The target is a bacterial DUF1841 family protein, with this sequence: MSDSKKRNPQKPYKGVSSALVEGEHSPALQAVLLEAVDNQIAHLNPPEVKATFDRLRSEGFSEEDARRLIGAILVSEVFDILKNDEPYNEARYVAALNRLPKMPWD

The starting nanobody, numbered sequentially along its chain, is: DVQLQASGGGSVQAGGSLRLSCVASQNISGIKQVGWYRQVPGSQRERVALILLDLTFYAGSVEGRFTISRDNAKNSIYLQMNNLKPEDSAVYYCRARDSNDYWGQGTQVTVSS

A model of the two together, with the target as the first chain:
């Protein structure tokens, strides 16, 4: 049985920005983030995303929960990059992934 | 050192379309922050469209009309611009950013009413 919640029709670009303000629980934002996580896993780019996914699975997290945890790190990184007009810092992204399930704010 | 070559600009009537291309001199598939910016003389460059960590972002003024994409096999970044307006007239610059910051030379877009 698929997840039956209908997507909120908010536009992706403004939806992503609005969802960041409203929090990461918006169904539209979550779908966009999970697709990005899936792409990073599929392309091994950075390869640590797949490594983190596999580690979380081995630690007992469901596929969905592992993807959501990685998505939370992704949105946190994107928010900081856009807010501060800074370059992507792969070492910082990877460090945050390695600490999962502990979040950067914990 | 990465060099970016932007092309595809030109003159078009309002409501028309243009497709901008940006070709990199080296493999940029690992660069997670690529985008298109535009500048009108006397103003700061503004971000138009961005791919960041496989997510896309657009300026509100172009949302629904412009689409950014990339083709890593061709080392290229694209901007499809539909339903163009005179306000879209500017020099458009592609950008690829990691620890270094690479900019194309720009391509002029002129939209007449």
């Amino acid at each position: 049985m698929s997840d039956s919640k209908k997507r909120n029709p908010q536009k992706p670009y403004k939806g992503v920005s609005s969802a960041l303000v409203e929090g990461e629980h918006s169904p539209a934002l979550q779908a966009v983030l999970l697709e990005a996580v899936d792409n990073q896993i599929a392309h091994l780019n950075p390869p640590e995303v797949k490594a983190t996914f596999d580690r979380l699975r081995s630690e007992g997290f469901s596929e969905e929960d592992a993807r959501r945890l990685i998505g939370a790190i992704l949105v946190s990184e994107v928010f900081d990059i856009l807010k501060n007009d800074e370059p992507y810092n792969e070492a910082r992204y990877v460090a945050a992934l390695n600490r999962l399930p502990k979040m950067p704010w914990d | 050192d990465v060099q970016l070559q932007a092309s595809g600009g030109g003159s078009v009537q309002a409501g028309g379309s243009l497709r901008l291309s940006c070709v990199a001199s080296q493999n940029i598939s690992g660069i997670k922050q690529v985008g298109w910016y535009r500048q009108v003389p006397g103003s700061q460059r503004e971000r138009v469209a961005l791919i960041l960590l496989d997510l896309t972002f657009y300026a509100g003024s172009v949302e629904g009309r412009f689409t950014i994409s990339r083709d890593n096999a061709k080392n290229s970044i694209y901007l499809q611009m539909n339903n163009l307006k005179p306000e879209d007239s500017a020099v458009y610059y592609c950008r690829a950013r990691d620890s270094n910051d690479y900019w194309g030379q720009g391509t002029q877009v002129t939209v007449s009413s």

Nothing here is measured experimentally; all structures and binding effects are computational predictions.

## Step 1: Positions 30 and 97

Swapping G30H in CDR1 and R97L in CDR3 is predicted to improve binding. Binder position 30 makes no stable contact before or after. Arg97 forms a salt bridge with the target's Asp85 and rests against Glu86 and Pro87, whereas Leu97 keeps only Pro87, whose nonpolar ring suits leucine. Asp85 finds a new partner in the binder's Arg47, which may offset the lost bridge. Both swaps are kept, though their effects cannot be separated.

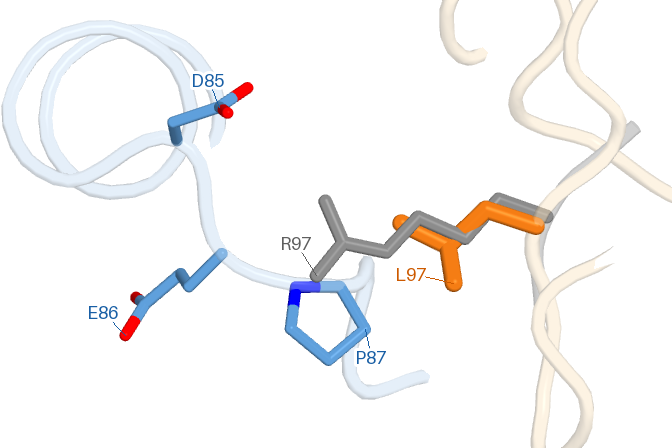
R97L beside target Asp85, Glu86 and Pro87, with the old side chain gray, the new one orange and target residues blue. In every panel, a dashed line is a polar contact in that particular model; a bond that most other predictions lack is treated as absent in the text.

## Step 2: Positions 50, 52 and 95

Together, L50K, L52R and R95Y are predicted to diminish binding severely, leaving no reliable pose. The binder's CDR2 residue Leu52 normally lies against the target's Val78, Ile81 and Tyr88, while Leu50 grazes Leu82. The swaps bring positive charges to this hydrophobic surface and remove the salt bridge from binder Arg95 to target Asp85. Either change could be costly, and all are discarded.

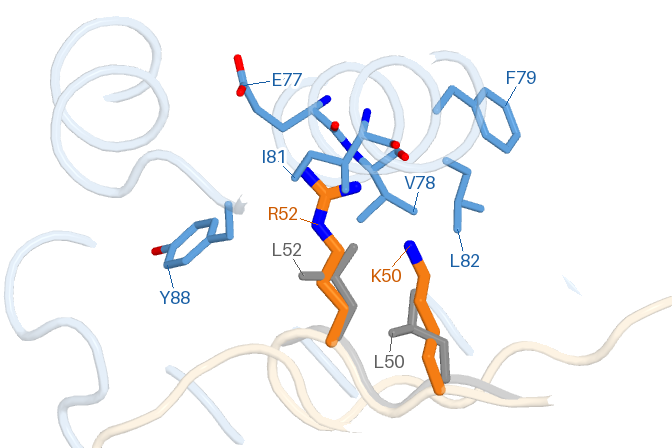
L52R and L50K, overlaid on the earlier pose, near target Val78, Ile81, Leu82 and Tyr88.

## Step 3: Position 56

The CDR2 swap T56L is predicted to boost binding. The binder's Thr56 has no lasting contact, while Leu56 brushes the target's Val16 and Ser17 in a shifted pose. Such light contact does not fully explain the gain. Leu56 joins the best design so far.

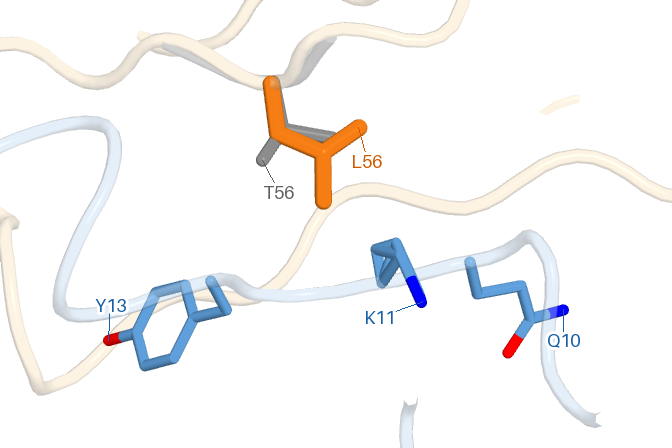
T56L near target Gln10, Lys11 and Tyr13, with the old binder overlaid on the new pose.

## Step 4: Positions 32, 33 and 56

Combining K32I, Q33Y and L56Y is predicted to impair binding greatly. In CDR1, the binder's Lys32 hydrogen-bonds to target Asn45 and pairs with Glu90, while Gln33 bonds to the target backbone at Glu86 and Tyr88. Isoleucine cannot form such side-chain bonds, and tyrosine may be too bulky to replace glutamine. With no dependable pose, the cause remains uncertain. None of the swaps is retained.

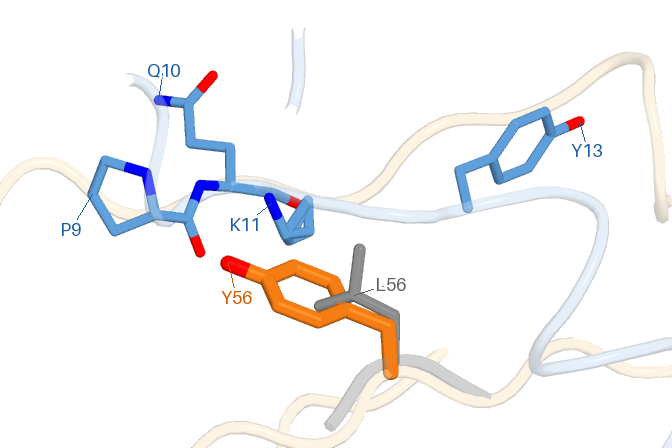
L56Y, overlaid on the earlier pose, near target Pro9, Gln10, Lys11 and Tyr13.

## Step 5: Positions 33, 50 and 57

With Q33M, L50P and F57Y, the predicted effect is to diminish binding sharply. The binder docks differently. Its Met33 meets the target's Leu29, Val32 and Leu82 in place of the loop around Pro87, and Pro50 makes no stable contact. Binder Phe57 sits against target Leu20, Val78 and Leu82, but Tyr57 ends up at His43. Lost hydrogen bonds, a proline-constrained backbone or a hydroxyl on a hydrophobic surface could each contribute. The set is dropped.

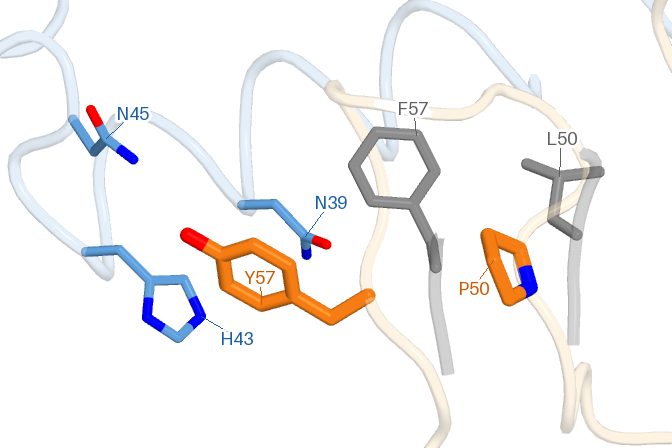
F57Y and L50P with target Asn39, His43 and Asn45, the old binder overlaid on the new pose.

## Step 6: Position 53

On its own, L53Y in CDR2 is predicted to impair binding severely. The binder's Leu53 simply leans on target Tyr88. Tyr53 also reaches Asn45 and Pro46 and hydrogen-bonds to Tyr88 and Glu90. However, the pose shifts, and binder Leu52 and Phe57 lose target Val78 and Leu20, respectively. The new polar contacts seem to come at the expense of hydrophobic packing, so Leu53 stays.

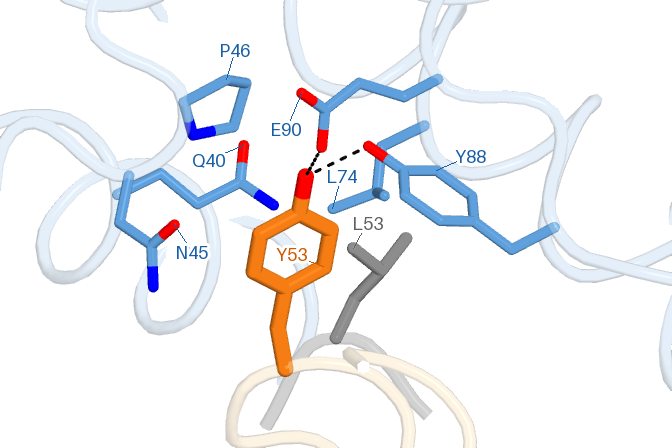
L53Y among target Asn45, Pro46, Tyr88 and Glu90.

## Step 7: Positions 56, 58 and 97

The swaps L56I, Y58I and L97N are jointly predicted to diminish binding. In a shifted pose, binder position 56 moves from the target's Val16 and Ser17 to Gln10. Ile58, like the tyrosine it replaces, only skims the target, now between Pro12 and Val16. Binder Asn97 still meets target Pro87, though its amide is probably a poorer match for the ring. No single cause stands out, and the best design so far is unchanged.

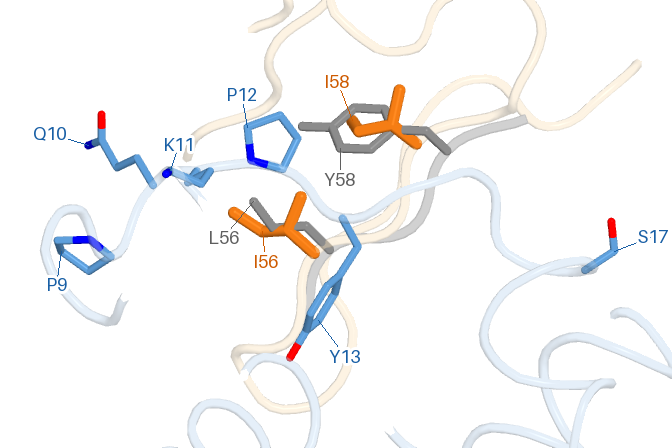
L56I and Y58I near target Gln10, Pro12, Tyr13 and Ser17.

## Step 8: Position 57

F57K in CDR2 is predicted to impair binding greatly. Of Phe57's target partners, Leu20, Val78 and Leu82, lysine retains only Leu82. The pose shifts, and the binder's Tyr37 and Arg95 lose their polar links to target Asp85. A flexible, charged side chain is evidently a poor substitute for the ring on this nonpolar patch. Phe57 remains.

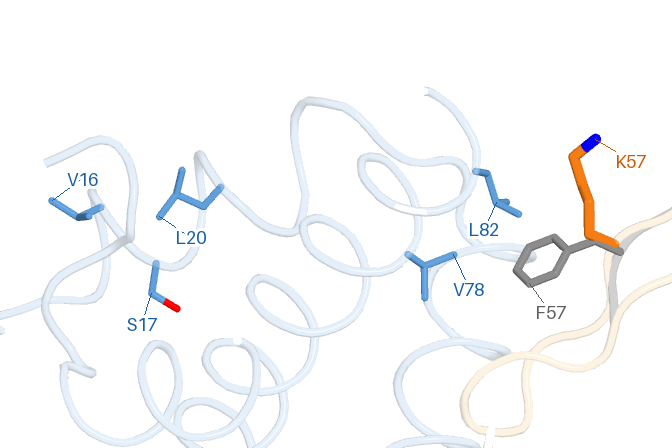
F57K near target Val16, Leu20, Val78 and Leu82.

## Step 9: Position 55

L55M, also in CDR2, is predicted to improve binding. Both binder side chains touch the target's helical residues Ala36 and Leu74. The pose adjusts, bringing binder Tyr37 against target Asp85 and moving Phe57 from target Leu20 to Val16. Longer, unbranched methionine may let the surrounding interface settle more comfortably. It is carried forward.

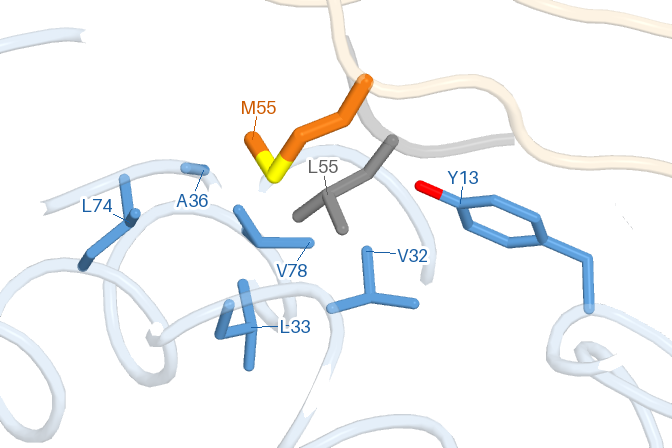
L55M among target Val32, Leu33, Ala36 and Leu74.

## Step 10: Positions 54, 57 and 97

Making D54E, F57M and L97I together is predicted to diminish binding. The binder's Asp54 has no stable partner, whereas Glu54 reaches target Asn39 and Gln40 and hydrogen-bonds to His43 and Asn45. Ile97 keeps target Pro87. But Met57 holds only Val78, giving up Val16 and Leu82, and the shifted binder loses its hydrogen bonds from Tyr37 to Asp85 and from Arg47 to Leu82. These losses apparently outweigh the gains, and the swaps are set aside.

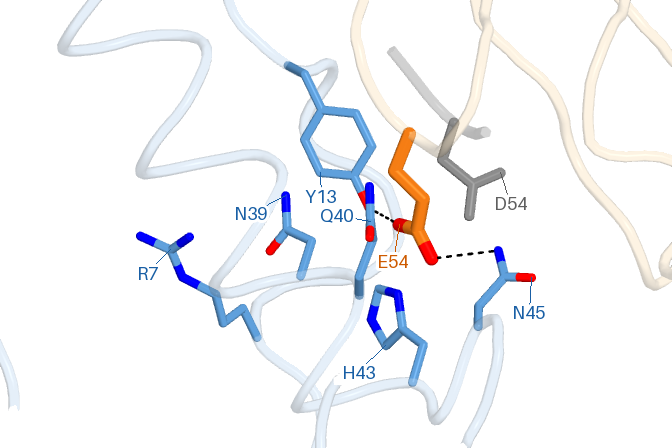
D54E near target Asn39, Gln40, His43 and Asn45.

## Step 11: Position 53

Shortening the side chain with L53V is predicted to impair binding. The binder's Val53 touches target Tyr88 just as Leu53 does, so the contacts offer no clear explanation. Given the earlier tyrosine result, leucine may simply be the best-fitting size of those tried. It stays.

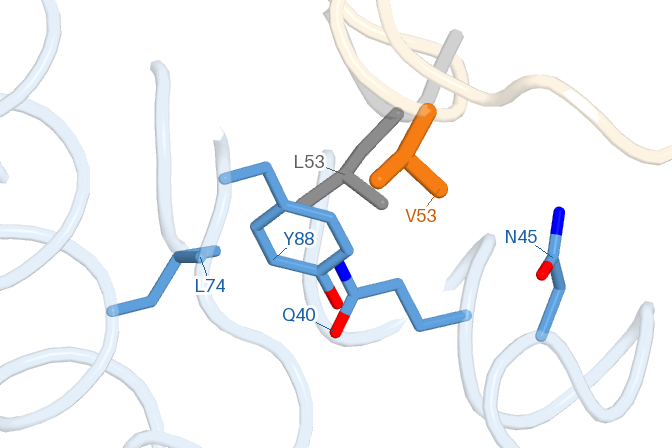
L53V near target Leu74 and Tyr88.

## Step 12: Positions 33, 56 and 95

The combination Q33I, L56I and R95G is predicted to diminish binding drastically, and no trustworthy pose emerges. It removes binder Gln33's hydrogen bonds to the target backbone and Arg95's salt bridge to Asp85, and alters Leu56, which now rests on target Tyr13. Stripping polar partners from the target's Asp85 to Tyr88 loop is a plausible cause. All are abandoned.

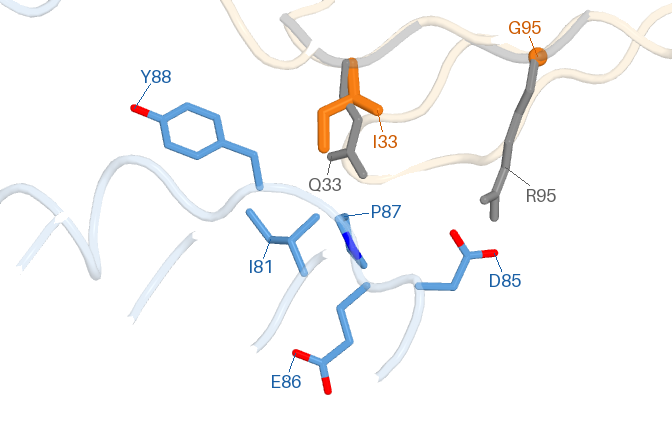
Q33I and R95G, overlaid on the earlier pose, beside target Asp85, Glu86, Pro87 and Tyr88.

## Step 13: Position 56

L56F is predicted to leave binding essentially unchanged. The binder's Phe56 trades contact with target Tyr13 for Lys14, and its backbone hydrogen-bonds to that of Val16. The exchange appears even, suggesting room for more than one hydrophobic shape here. The best design so far keeps Leu56.

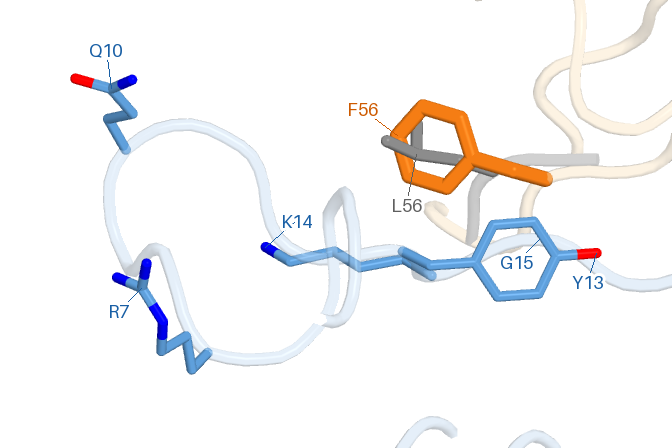
L56F near target Tyr13, Lys14 and Gly15.

## Step 14: Position 52

The swap L52I is predicted to impair binding severely. Binder Leu52 spans the target's Val78, Ile81 and Tyr88, but Ile52 reaches only Ile81, and binder Tyr37 loses its hold on target Asp85. These isomers differ in where they branch, so shape seems to matter beyond hydrophobicity. Leucine is retained.

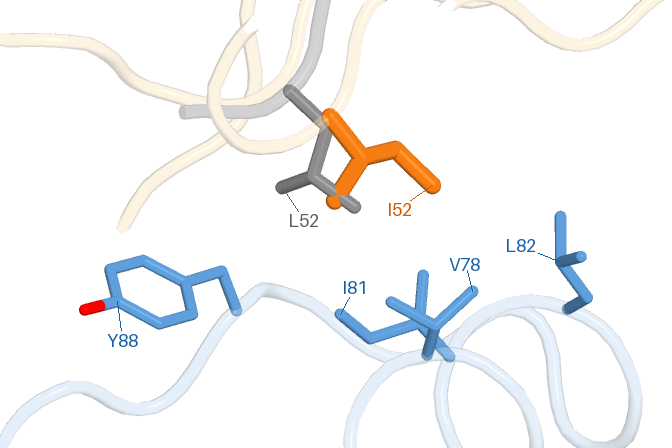
L52I beside target Val78, Ile81, Leu82 and Tyr88.

## Step 15: Position 52

For L52Y, the prediction is that it diminishes binding greatly. No convincing pose is found. A large, rigid ring with a hydroxyl probably cannot fit where the binder's leucine nestles among target Val78, Ile81 and Tyr88. The swap is discarded.

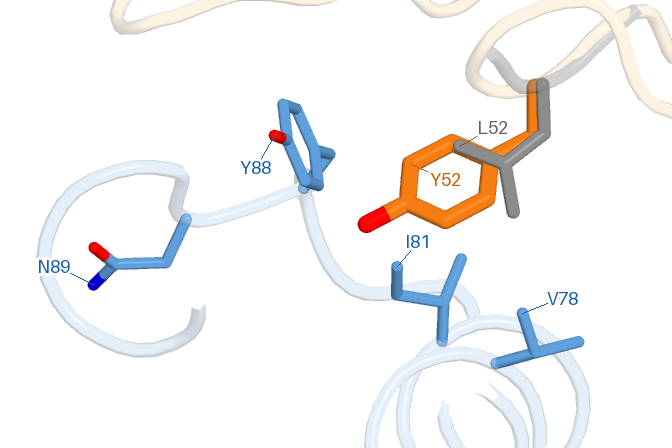
L52Y, overlaid on the earlier pose, near target Val78, Ile81 and Tyr88.

## Step 16: Positions 33, 58 and 99

Together, Q33N, Y58W and S99E are predicted to boost binding. In CDR2, Tyr58 only grazes the target's Val16, whereas Trp58 lies along the strand from Gly15 to Ser17 and forms backbone hydrogen bonds with Val16 and Ser18. As the pose shifts, binder Leu56 also pairs with the backbone of target Lys14.

Binder Asn33 keeps the hydrogen bond to target Glu86 but not to Tyr88, and Lys32 lets go of target Asn45. Position 99, in CDR3, makes no stable contact either way. The strand pairing is a plausible source of the gain, although no swap is tested alone. All are carried forward.

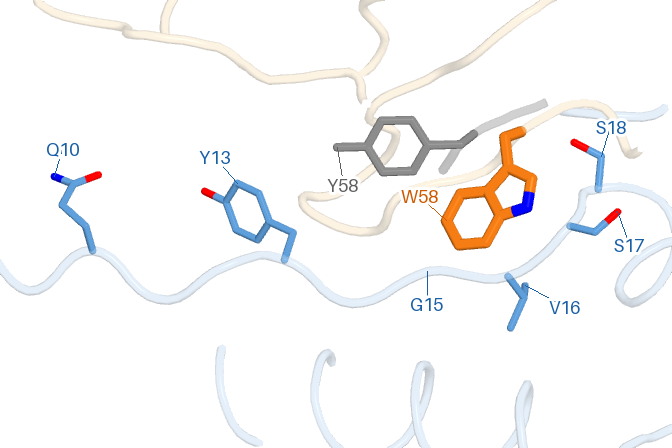
Y58W beside target Gly15, Val16, Ser17 and Ser18.

## Step 17: Position 52

L52V is predicted to impair binding. The binder's Leu52 now covers target Val78, Ile81 and Leu82, while Val52 keeps only Ile81. Binder Tyr37 again loses its hydrogen bond to target Asp85. As with isoleucine, branching close to the backbone seems to leave this surface poorly covered, and Leu52 stays.

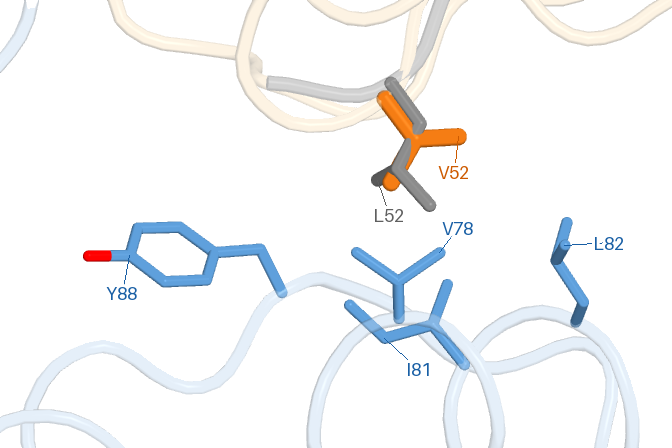
L52V beside target Val78, Ile81, Leu82 and Tyr88.

## Step 18: Positions 57, 95 and 98

F57L, R95E and D98Y in combination are predicted to diminish binding sharply. The binder adopts a different pose. Phe57's packing against target Val16, Val21, Val78 and Leu82 gives way to faint contacts by Leu57. Binder Glu95 only grazes target Tyr13 and would be expected to repel Asp85, arginine's former partner. Tyr98 loses the light touch of Asp98 on target Pro87. Ring loss and charge reversal are both suspects, and nothing is kept.

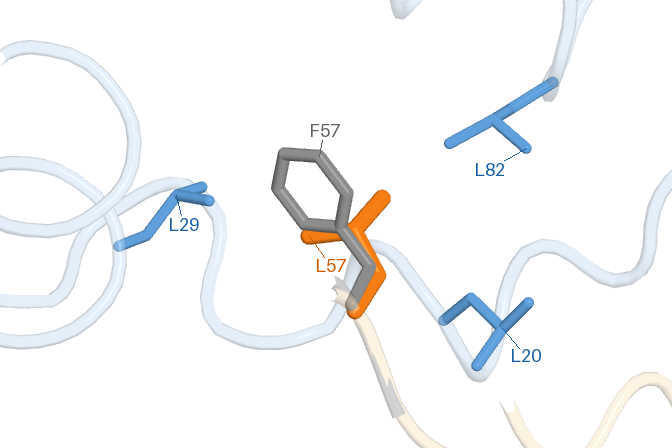
F57L near target Leu20, Leu29 and Leu82, with the old binder overlaid on the new pose.

## Step 19: Position 55

Returning to leucine with M55L is predicted to impair binding. Binder Leu55 still touches the target's Val32, Leu33 and Ala36, but not Leu74. Nearby, binder Phe57 loses target Val21, and Trp58 loses its backbone bond to Val16. This agrees with step 9: methionine's reach and flexibility seem to help its neighbors seat well. Met55 remains.

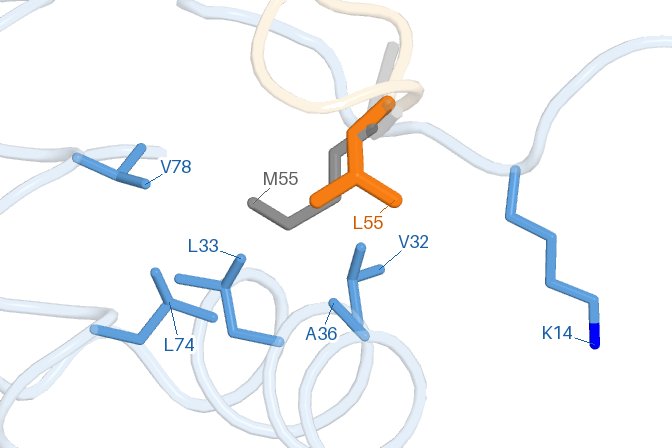
M55L among target Val32, Leu33, Ala36 and Leu74.

## The resulting design

The overall best design comes from step 16 and carries G30H, Q33N, L55M, T56L, Y58W, R97L and S99E. It is predicted to bind far better than the starting nanobody, with a confidently modelled interface.

Its sequence is: DVQLQASGGGSVQAGGSLRLSCVASQNISHIKNVGWYRQVPGSQRERVALILLDMLFWAGSVEGRFTISRDNAKNSIYLQMNNLKPEDSAVYYCRALDENDYWGQGTQVTVSS

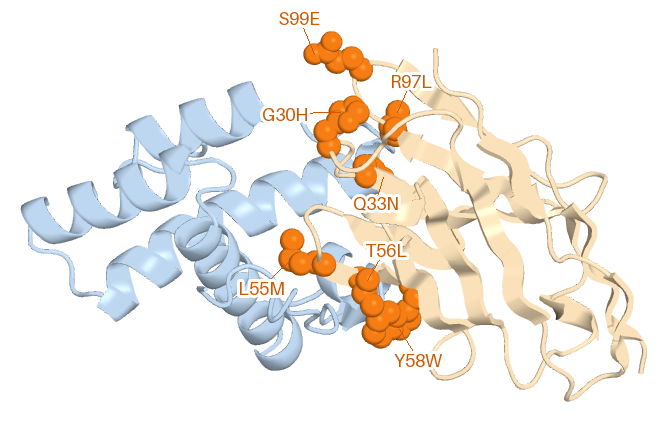
The final complex, with the target pale blue, the binder pale orange and side chains that differ from the start as orange spheres.

## What this target wants from a binder

The predictions favor a hydrophobic CDR2 closely fitted to the target's helices. Binder position 52 prefers leucine against target Val78, Ile81 and Leu82. Position 55 prefers methionine among Val32, Leu33, Ala36 and Leu74, and position 57 phenylalanine against Val16, Val21, Val78 and Leu82. Leucine at 53 suits target Tyr88.

Beside this core, the favored design pairs its backbone with the target's from Lys14 to Ser18, using leucine at 56 and tryptophan at 58. Phenylalanine at 56 does about as well in the earlier design where it is tried.

The target's Asp85 to Tyr88 loop appears to want mostly polar partners: binder Tyr37, Arg47 and Arg95 for Asp85, and an amide at 33 for the backbone, with Leu97 covering Pro87. Support for positions 33, 58, 95 and 97 comes from contacts and combined swaps, so it is less direct.

The predictions argue against isoleucine, valine or tyrosine at 52, valine or tyrosine at 53, and lysine at 57. They also disfavor combinations that remove Arg95, and new peripheral hydrogen bonds gained at the cost of hydrophobic packing.